Student: One aspartate on a helix of the transcriptional regulator ClgR sits among arginine, leucine, serine and tyrosine side chains from this nanobody. How does it fit into the wider site?

The target sequence: MASLVREVIGEVLRGARTSQGRTLREVSDAARVSLGYLSEVERGRKEPSSELLNAICDALRVPLSEVLLDAGERMAREERAAHTATTIDASTKIVIPPVVSLAVA

The starting binder: AVQLQASGGGFVQPGGSLRLSCAASGFDSDTYAMGWFRQAPGKEREFVSAIRWLLASTYYADSVKGRFTISRDNSKNTVYLQMNSLRAEDTATYYCAAQLKGSLSLYDPNSYAYWGQGTQVTVSS

Structure prediction before any mutation:
């Protein structure tokens, strides 16, 4: 099961806000978005535009690039775990047909 | 120069608790993440926990989830590892490490540029 990008980014943004001890109101006011909108973004229920995402990151005083790197690491971990589980199943197809049977076509 | 000082190790009985500290100096806003690794004799260094400095995002090895808590104090440039419910298999030398901007993985010791001296944790009855 793969997390959606908006869900992972929302988790990162919420973590940043709560670690600063700031409320949804404080950050939403600074980002010039409604409190409800920020709450939905943090829960992964809304997909913010690039402009709004930048505004939220500016309000949090964190670079968007760090948010994306953290999100990417979380997703990569999930992808590696899923890939390891499937790679064994997929590699059962490495049993290659005998070369002799192919040469007579 | 970046310097890391780990402290807080010791002897403790199974089920006990310890709090490790890692004080950093020589860092400004360039610190990307700080992490804890451990190494038992004859074994390879393994990831324990990490925290991203600005985001405060935390990461844990599966073997320590629910028992260990990583935290930071920005005013002191210090990271803590609260270790609860300690077990004999937690016995190891614990190292703190720092990852600078541009690094990719929090779990790979090769992505950490700076390392502190270890602090010994021994869990024995």
């Amino acid at each position: 099961m793969a997390s959606l990008v908006r869900e992972v980014i929302g988790e990162v943004l919420r973590g940043a806000r709560t670690s600063q001890g700031r409320t949804l109101r404080e950050v939403s006011d600074a980002a010039r978005v409604s409190l409800g909108y920020l709450s939905e973004v943090e829960r992964g229920r809304k997909e913010p535009s690039s402009e709004l995402l930048n505004a939220i990151c500016d309000a949090l005083r964190v670079p968007l690039s760090e948010v994306l790197l953290d999100a990417g690491e979380r997703m990569a971990r999930e992808e590696r775990a899923a890939h390891t589980a499937t790679t064994i199943d997929a590699s059962t197809k490495i049993v290659i047909p005998p070369v002799v049977s192919l040469a007579v076509a | 120069a970046v310097q890391l000082q780990a402290s807080g190790g010791g002897f403790v009985q199974p089920g006990g608790s310890l709090r490790l500290s890692c004080a950093a100096s020589g860092f400004d806003s360039d610190t990307y993440a700080m992490g804890w690794f451990r190494q038992a004799p004859g074994k390879e260094r393994e990831f324990v926990s990490a925290i991203r400095w600005l985001l405060a995002s935390t990461y844990y090895a599966d073997s320590v989830k629910g028992r260990f808590t990583i935290s930071r104090d920005n005013s002191k440039n210090t990271v803590y590892l609260q270790m609860n419910s300690l077990r004999a298999e937690d016995t190891a030398t614990y190292y703190c490490a720092a990852q600078l901007k541009g690094s990719l993985s929090l779990y790979d010791p090769n992505s950490y540029a700076y390392w502190g001296q270890g602090t010994q944790v021994t869990v024995s009855s």

Tutor: That is the target's Asp70, numbering sequentially along each chain rather than by an antibody scheme. Every structure and binding outcome here is computed, with nothing measured. In the binder's CDR2, Arg52 forms a salt bridge with Asp70, Ser57 and Tyr59 hydrogen-bond to it, and Leu55 rests against it and nearby valines. Further along the helix, the target's Glu73 and Arg77 meet Tyr107 of CDR3. Arg77 also pairs with the binder's framework Asp62 and lies near its Lys65.

Student: Call the best design so far the template. S57N replaces the serine that hydrogen-bonds to the target's Asp70 and Arg74. Is it an upgrade?

Tutor: No, a large predicted downgrade, with no reliable placement on the target. Asparagine can also form hydrogen bonds, but it is probably too big for the space the small hydroxyl occupies.

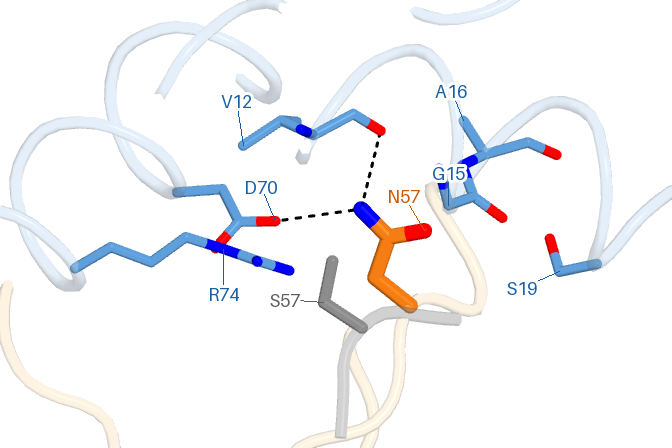
Binder change S57N, with the old side chain gray, the new one orange, and target Val12, Asp70 and Arg74 among the blue residues. Here and below, any dashes link polar atoms that lie close in one sampled model; the text follows the consensus of the predictions, so the two can differ.

Student: R52F and S57Y alter two partners of the target's Asp70, while L106I alters a CDR3 leucine grazing its Glu73. Should I expect a boost in binding?

Tutor: No, expect a steep decline. No convincing complex emerges. Losing the salt bridge and crowding a ring into the serine's place are plausible causes, though their effects can't be separated.

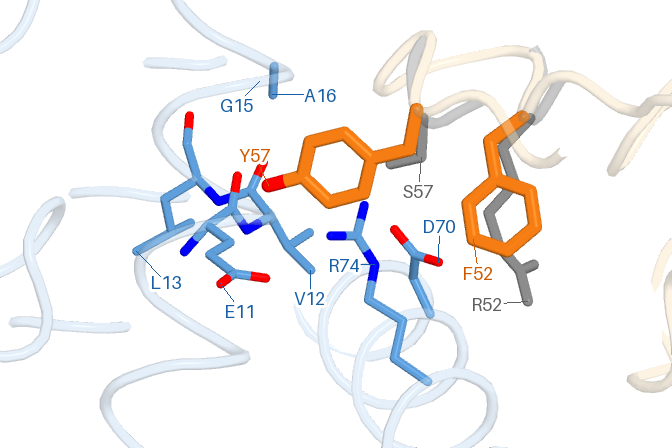
S57Y and R52F, overlaid on the template's pose near target Val12, Asp70 and Arg74.

Student: S57M replaces that serine again, and L104D and S105D replace CDR3 residues that brush the target's Glu73. Is binding preserved?

Tutor: No, predicted binding is greatly reduced, and the pose is uncertain. Methionine lacks the hydroxyl, and the new aspartates may repel Glu73.

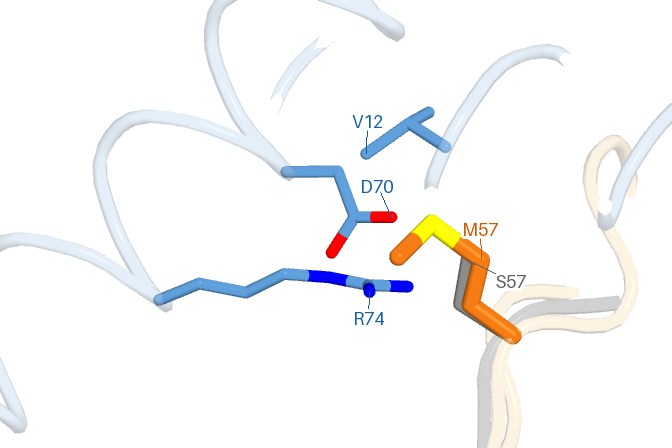
S57M, overlaid on the template's pose beside target Val12, Asp70 and Arg74.

Student: The binder's Leu55 nestles among the target's Val12, Val62, Glu66, Val67 and Asp70. Is L55W likely to reinforce the interaction?

Tutor: No, it is likely undermined, leaving no clear binding arrangement. Tryptophan is hydrophobic, but its double ring probably overfills this valine-lined hollow.

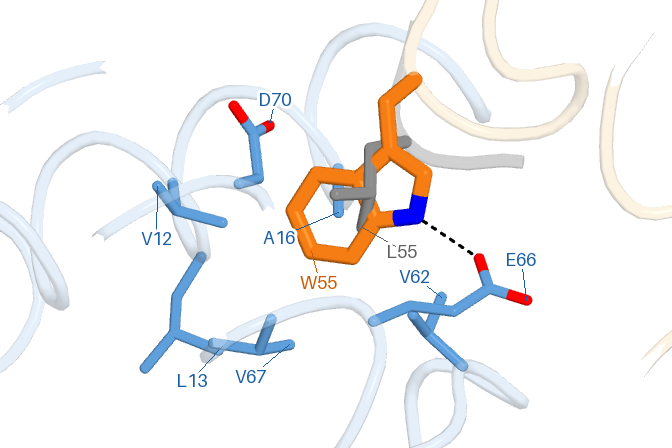
L55W among target Val12, Val62, Glu66, Val67 and Asp70.

Student: How would you characterise L55H, in the same hollow?

Tutor: Impaired binding is predicted, without a dependable pose. A flat, polar histidine presumably suits the valines less than a branched hydrocarbon does.

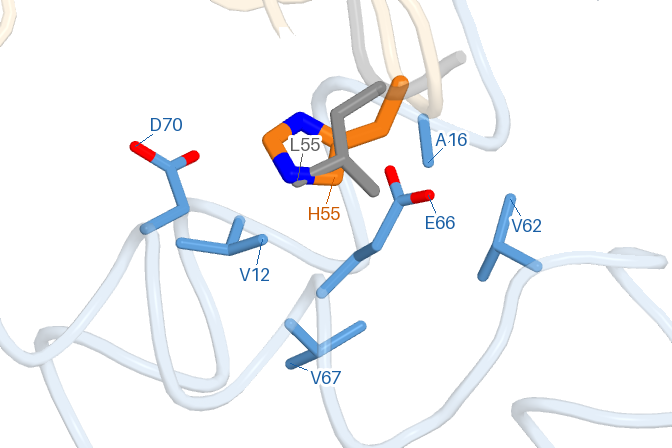
L55H, superimposed on the template's pose near target Val12, Val62 and Val67.

Student: I need a binder at least as good as the template. Its Leu54 only skims the target's Val62, Pro63 and Glu66. Does L54S clear that bar?

Tutor: No, it is predicted to fall short, and its placement is unclear. Such light contacts hardly explain that. Perhaps the leucine shelters the hollow's edge or helps shape CDR2.

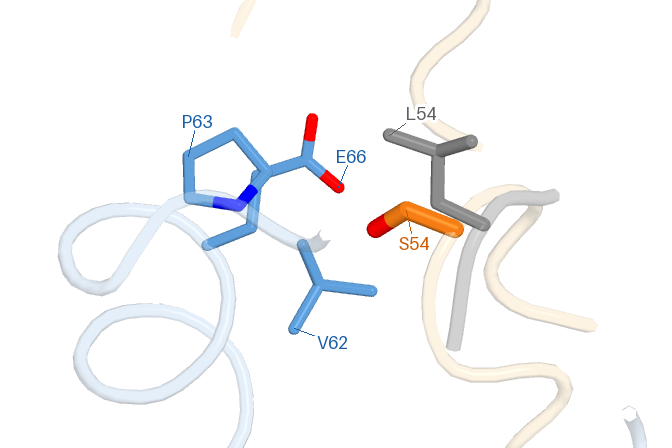
L54S, overlaid on the template's pose beside target Val62, Pro63 and Glu66.

Student: R52Y and Y59K replace partners of the target's Asp70, and L55Q replaces the leucine in the hollow. Is that an upgrade?

Tutor: No, a severe downgrade in the prediction, with no trustworthy complex. Removing a salt bridge and a hydroxyl while putting an amide among valines could hurt in several ways.

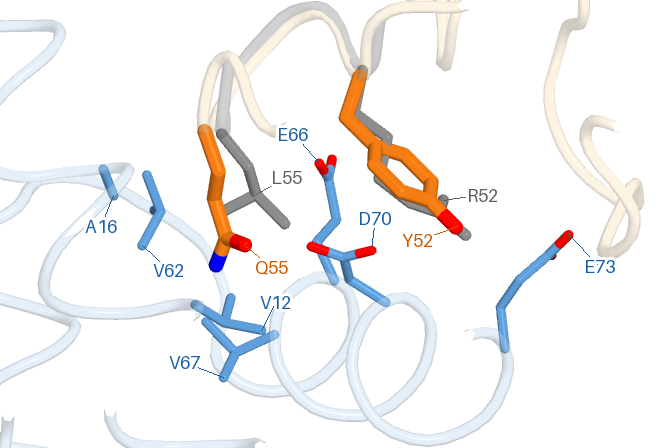
L55Q and R52Y, superimposed on the template's pose near target Val12, Val62, Val67 and Asp70.

Student: R52K and Y59F change the salt-bridging arginine and hydrogen-bonding tyrosine at the target's Asp70. Should I expect a boost?

Tutor: No, expect a decline, and an unresolved pose. The charge and ring survive, but phenylalanine cannot make the hydrogen bond, and lysine has a different reach. Either might be responsible.

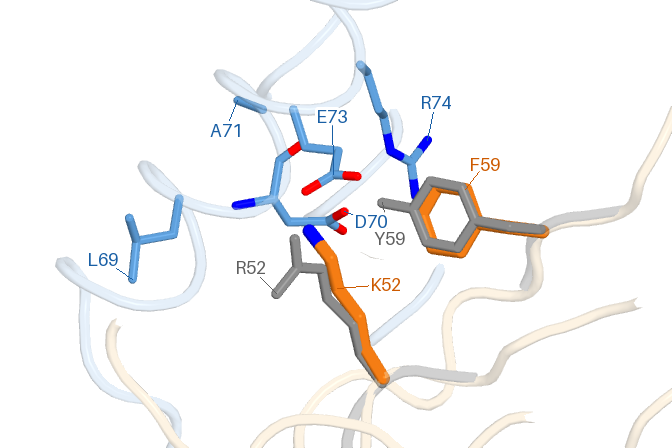
Y59F and R52K, overlaid on the template's pose near target Asp70, Glu73 and Arg74.

Student: The binder's Ser105 just reaches the target's Glu73. Is binding preserved with S105I?

Tutor: No, modelled binding is reduced, with no settled placement. That faint contact offers little explanation, though a bulky, branched residue might distort CDR3.

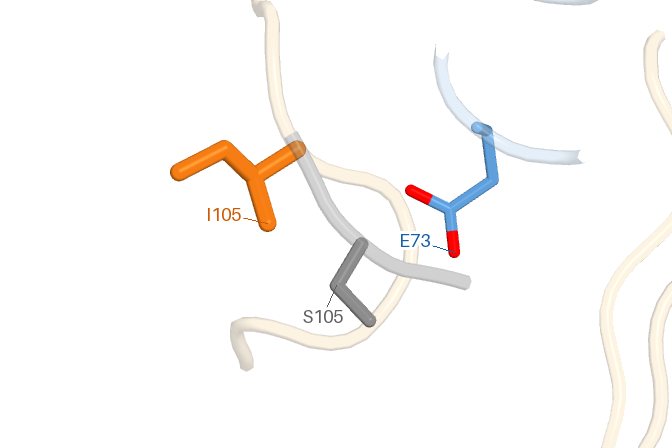
S105I beside target Glu73.

Student: Y32H changes a CDR1 tyrosine with no consistent contact, L55K the leucine in the hollow, and Y107T the tyrosine against the target's Glu73 and Arg77. Is the interaction likely to be reinforced?

Tutor: No, it is likely badly undermined, and no reliable pose appears. Burying lysine's charge among valines is a reasonable suspect, but this variant doesn't isolate it.

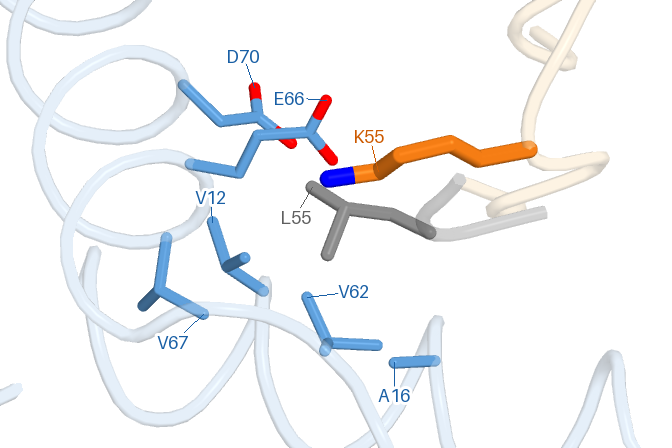
L55K among target Val12, Val62, Glu66, Val67 and Asp70.

Student: Characterise Y32H alone, at that tyrosine without a steady partner.

Tutor: Predicted binding is essentially unchanged, so the template stays. The histidine hydrogen-bonds to the target's Glu66, which may only repay the cost of displacing water. This points to the other two changes for the previous variant's loss.

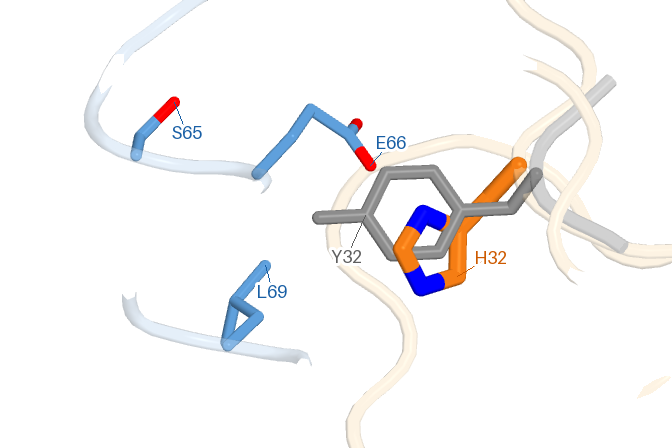
Y32H near target Ser65, Glu66 and Leu69.

Student: L106H replaces a leucine grazing the target's Glu73. Is it at least as good as the template?

Tutor: No, it falls short in the prediction and has no well-defined pose. The contacts don't say why, but the loop may prefer a nonpolar residue here.

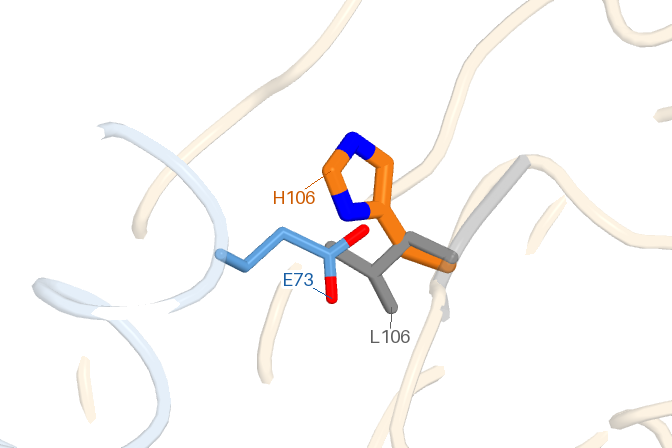
L106H, superimposed on the template's pose beside target Glu73.

Student: Take L106I at that position, together with A56S, where the alanine lightly touches the target's Ser19. An upgrade?

Tutor: No, more of a predicted sidegrade, and neither change is kept. The binder's Ser56 still just brushes Ser19, while its Ile106 lies against Glu73 and makes a backbone hydrogen bond to it. Both seem tolerated, but extra contacts need not bring a gain.

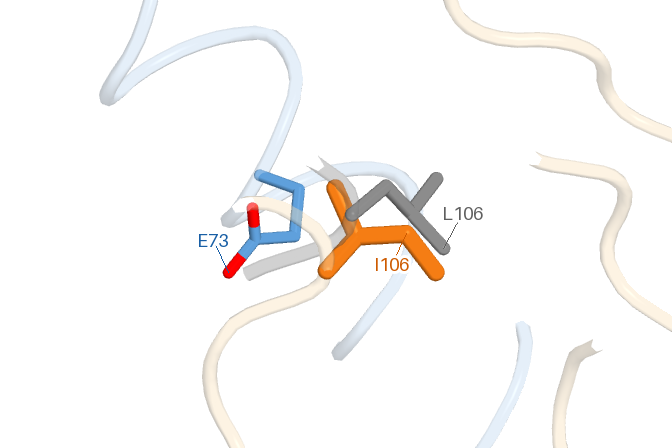
L106I beside target Glu73.

Student: Now combine A56S, near the target's Ser19, with R52Q at the bridge to its Asp70 and L106K beside its Glu73. Should I expect a boost?

Tutor: No, expect a decline, with the binder's position uncertain. Since A56S is tolerated alongside L106I, suspicion falls on the polar glutamine, the charged lysine, or both.

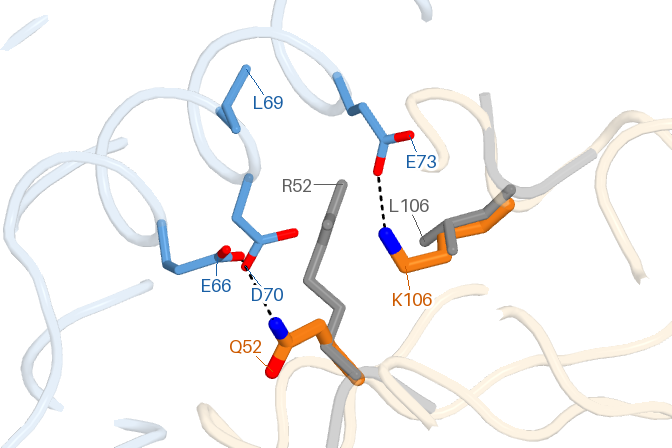
R52Q and L106K near target Glu66, Leu69, Asp70 and Glu73.

Student: The binder's Tyr107 leans on the target's Glu73 and Arg77 and hydrogen-bonds to the latter. Is binding preserved with Y107Q?

Tutor: Preserved and improved, the prediction says, and this becomes the template. Gln107 only skims the target's Arg77 and Arg80, but the binder's Tyr59 now rests against Arg77. Removing one ring may let that arginine settle against another.

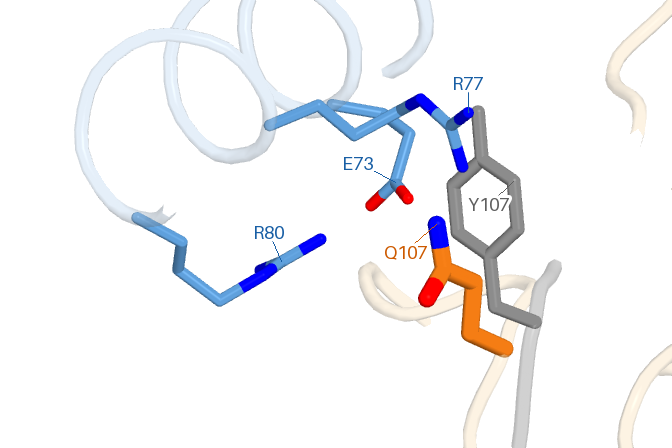
Y107Q near target Glu73, Arg77 and Arg80.

Student: In this template, Arg52 bridges to the target's Asp70 and hydrogen-bonds to the backbone of its Leu69. The binder's Leu104 touches Leu69, and its Gln107 skims the two arginines. Are R52I, L104I and Q107E likely to reinforce the interaction?

Tutor: Yes, it is likely reinforced, and all three enter the template. Glu107 forms a salt bridge with the target's Arg77. Ile52 loses the arginine's polar bonds but still presses against Asp70, and Ile104 merely brushes the target's Glu73. The binder's Leu54 also settles onto the target's Pro63. The new charge pair is an appealing explanation, though no single change can take the credit. The original bridge to Asp70 appears dispensable in this setting.

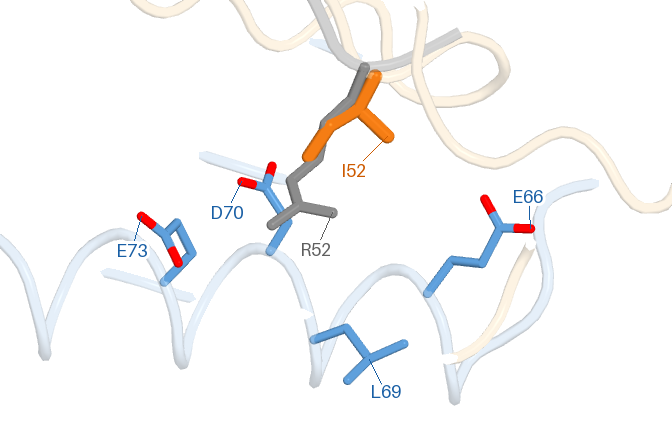
R52I near target Glu66, Leu69, Asp70 and Glu73.

Student: Characterise I104N with E107D, replacing the isoleucine that brushes the target's Glu73 and the glutamate paired with its Arg77.

Tutor: Improved binding is predicted, and both are kept. Asp107 retains the salt bridge, Asn104 has no consistent target contact, and a backbone hydrogen bond from the binder's Tyr60 to Arg77 disappears. These contacts don't explain the gain. The shorter acid might hold the bridge with less flexibility, or asparagine might suit an exposed position.

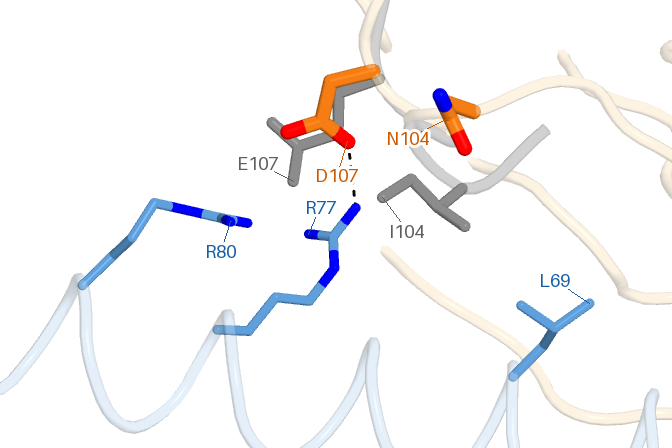
E107D and I104N near target Leu69, Arg77 and Arg80.

Student: Which design is best overall?

Tutor: That one, which carries R52I, L104N and Y107D relative to the start. It is predicted to be far better than the starting binder, although confidence in its interface is only moderate.

Its sequence: AVQLQASGGGFVQPGGSLRLSCAASGFDSDTYAMGWFRQAPGKEREFVSAIIWLLASTYYADSVKGRFTISRDNSKNTVYLQMNSLRAEDTATYYCAAQLKGSNSLDDPNSYAYWGQGTQVTVSS

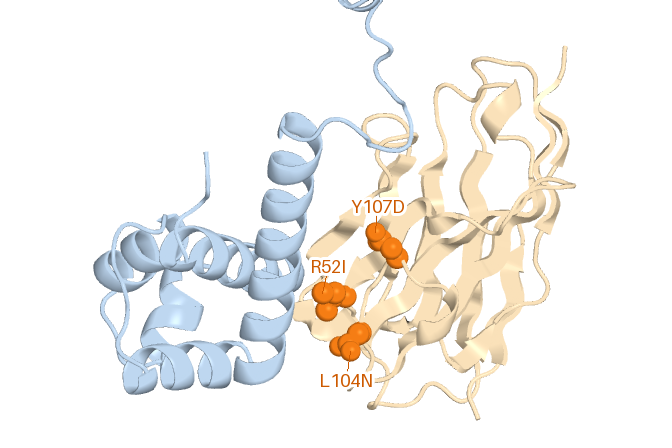
The whole final complex, with the target pale blue, the binder pale orange, and side chains that differ from the start as orange spheres.

Student: So what does this target want from a binder?

Tutor: The predictions favor a closely fitting CDR2. Keep the binder's Leu55 among the target's Val12, Val62 and Val67, with Leu54 against its Pro63. Keep the small Ser57 hydroxyl for the target's Asp70 and Arg74. Tyr59 hydrogen-bonds to Asp70 and lies along the target's Glu73, Arg74 and Arg77, so it looks worth retaining, though it is never changed alone. Binder position 52 need not be positive, since isoleucine serves in the best combination.

In CDR3, they favor an acid at 107 facing Arg77, leucine or isoleucine at 106 beside Glu73, and serine at 105, while 104 can be polar. In the best design, the binder's Lys101 also forms a salt bridge with the target's Glu66, and its Tyr32 rests against that glutamate. The predictions argue against enlarging Ser57, putting rings or polar groups at 55, and trading the leucines at 54 and 106 for polar side chains, even where their starting contacts look slight.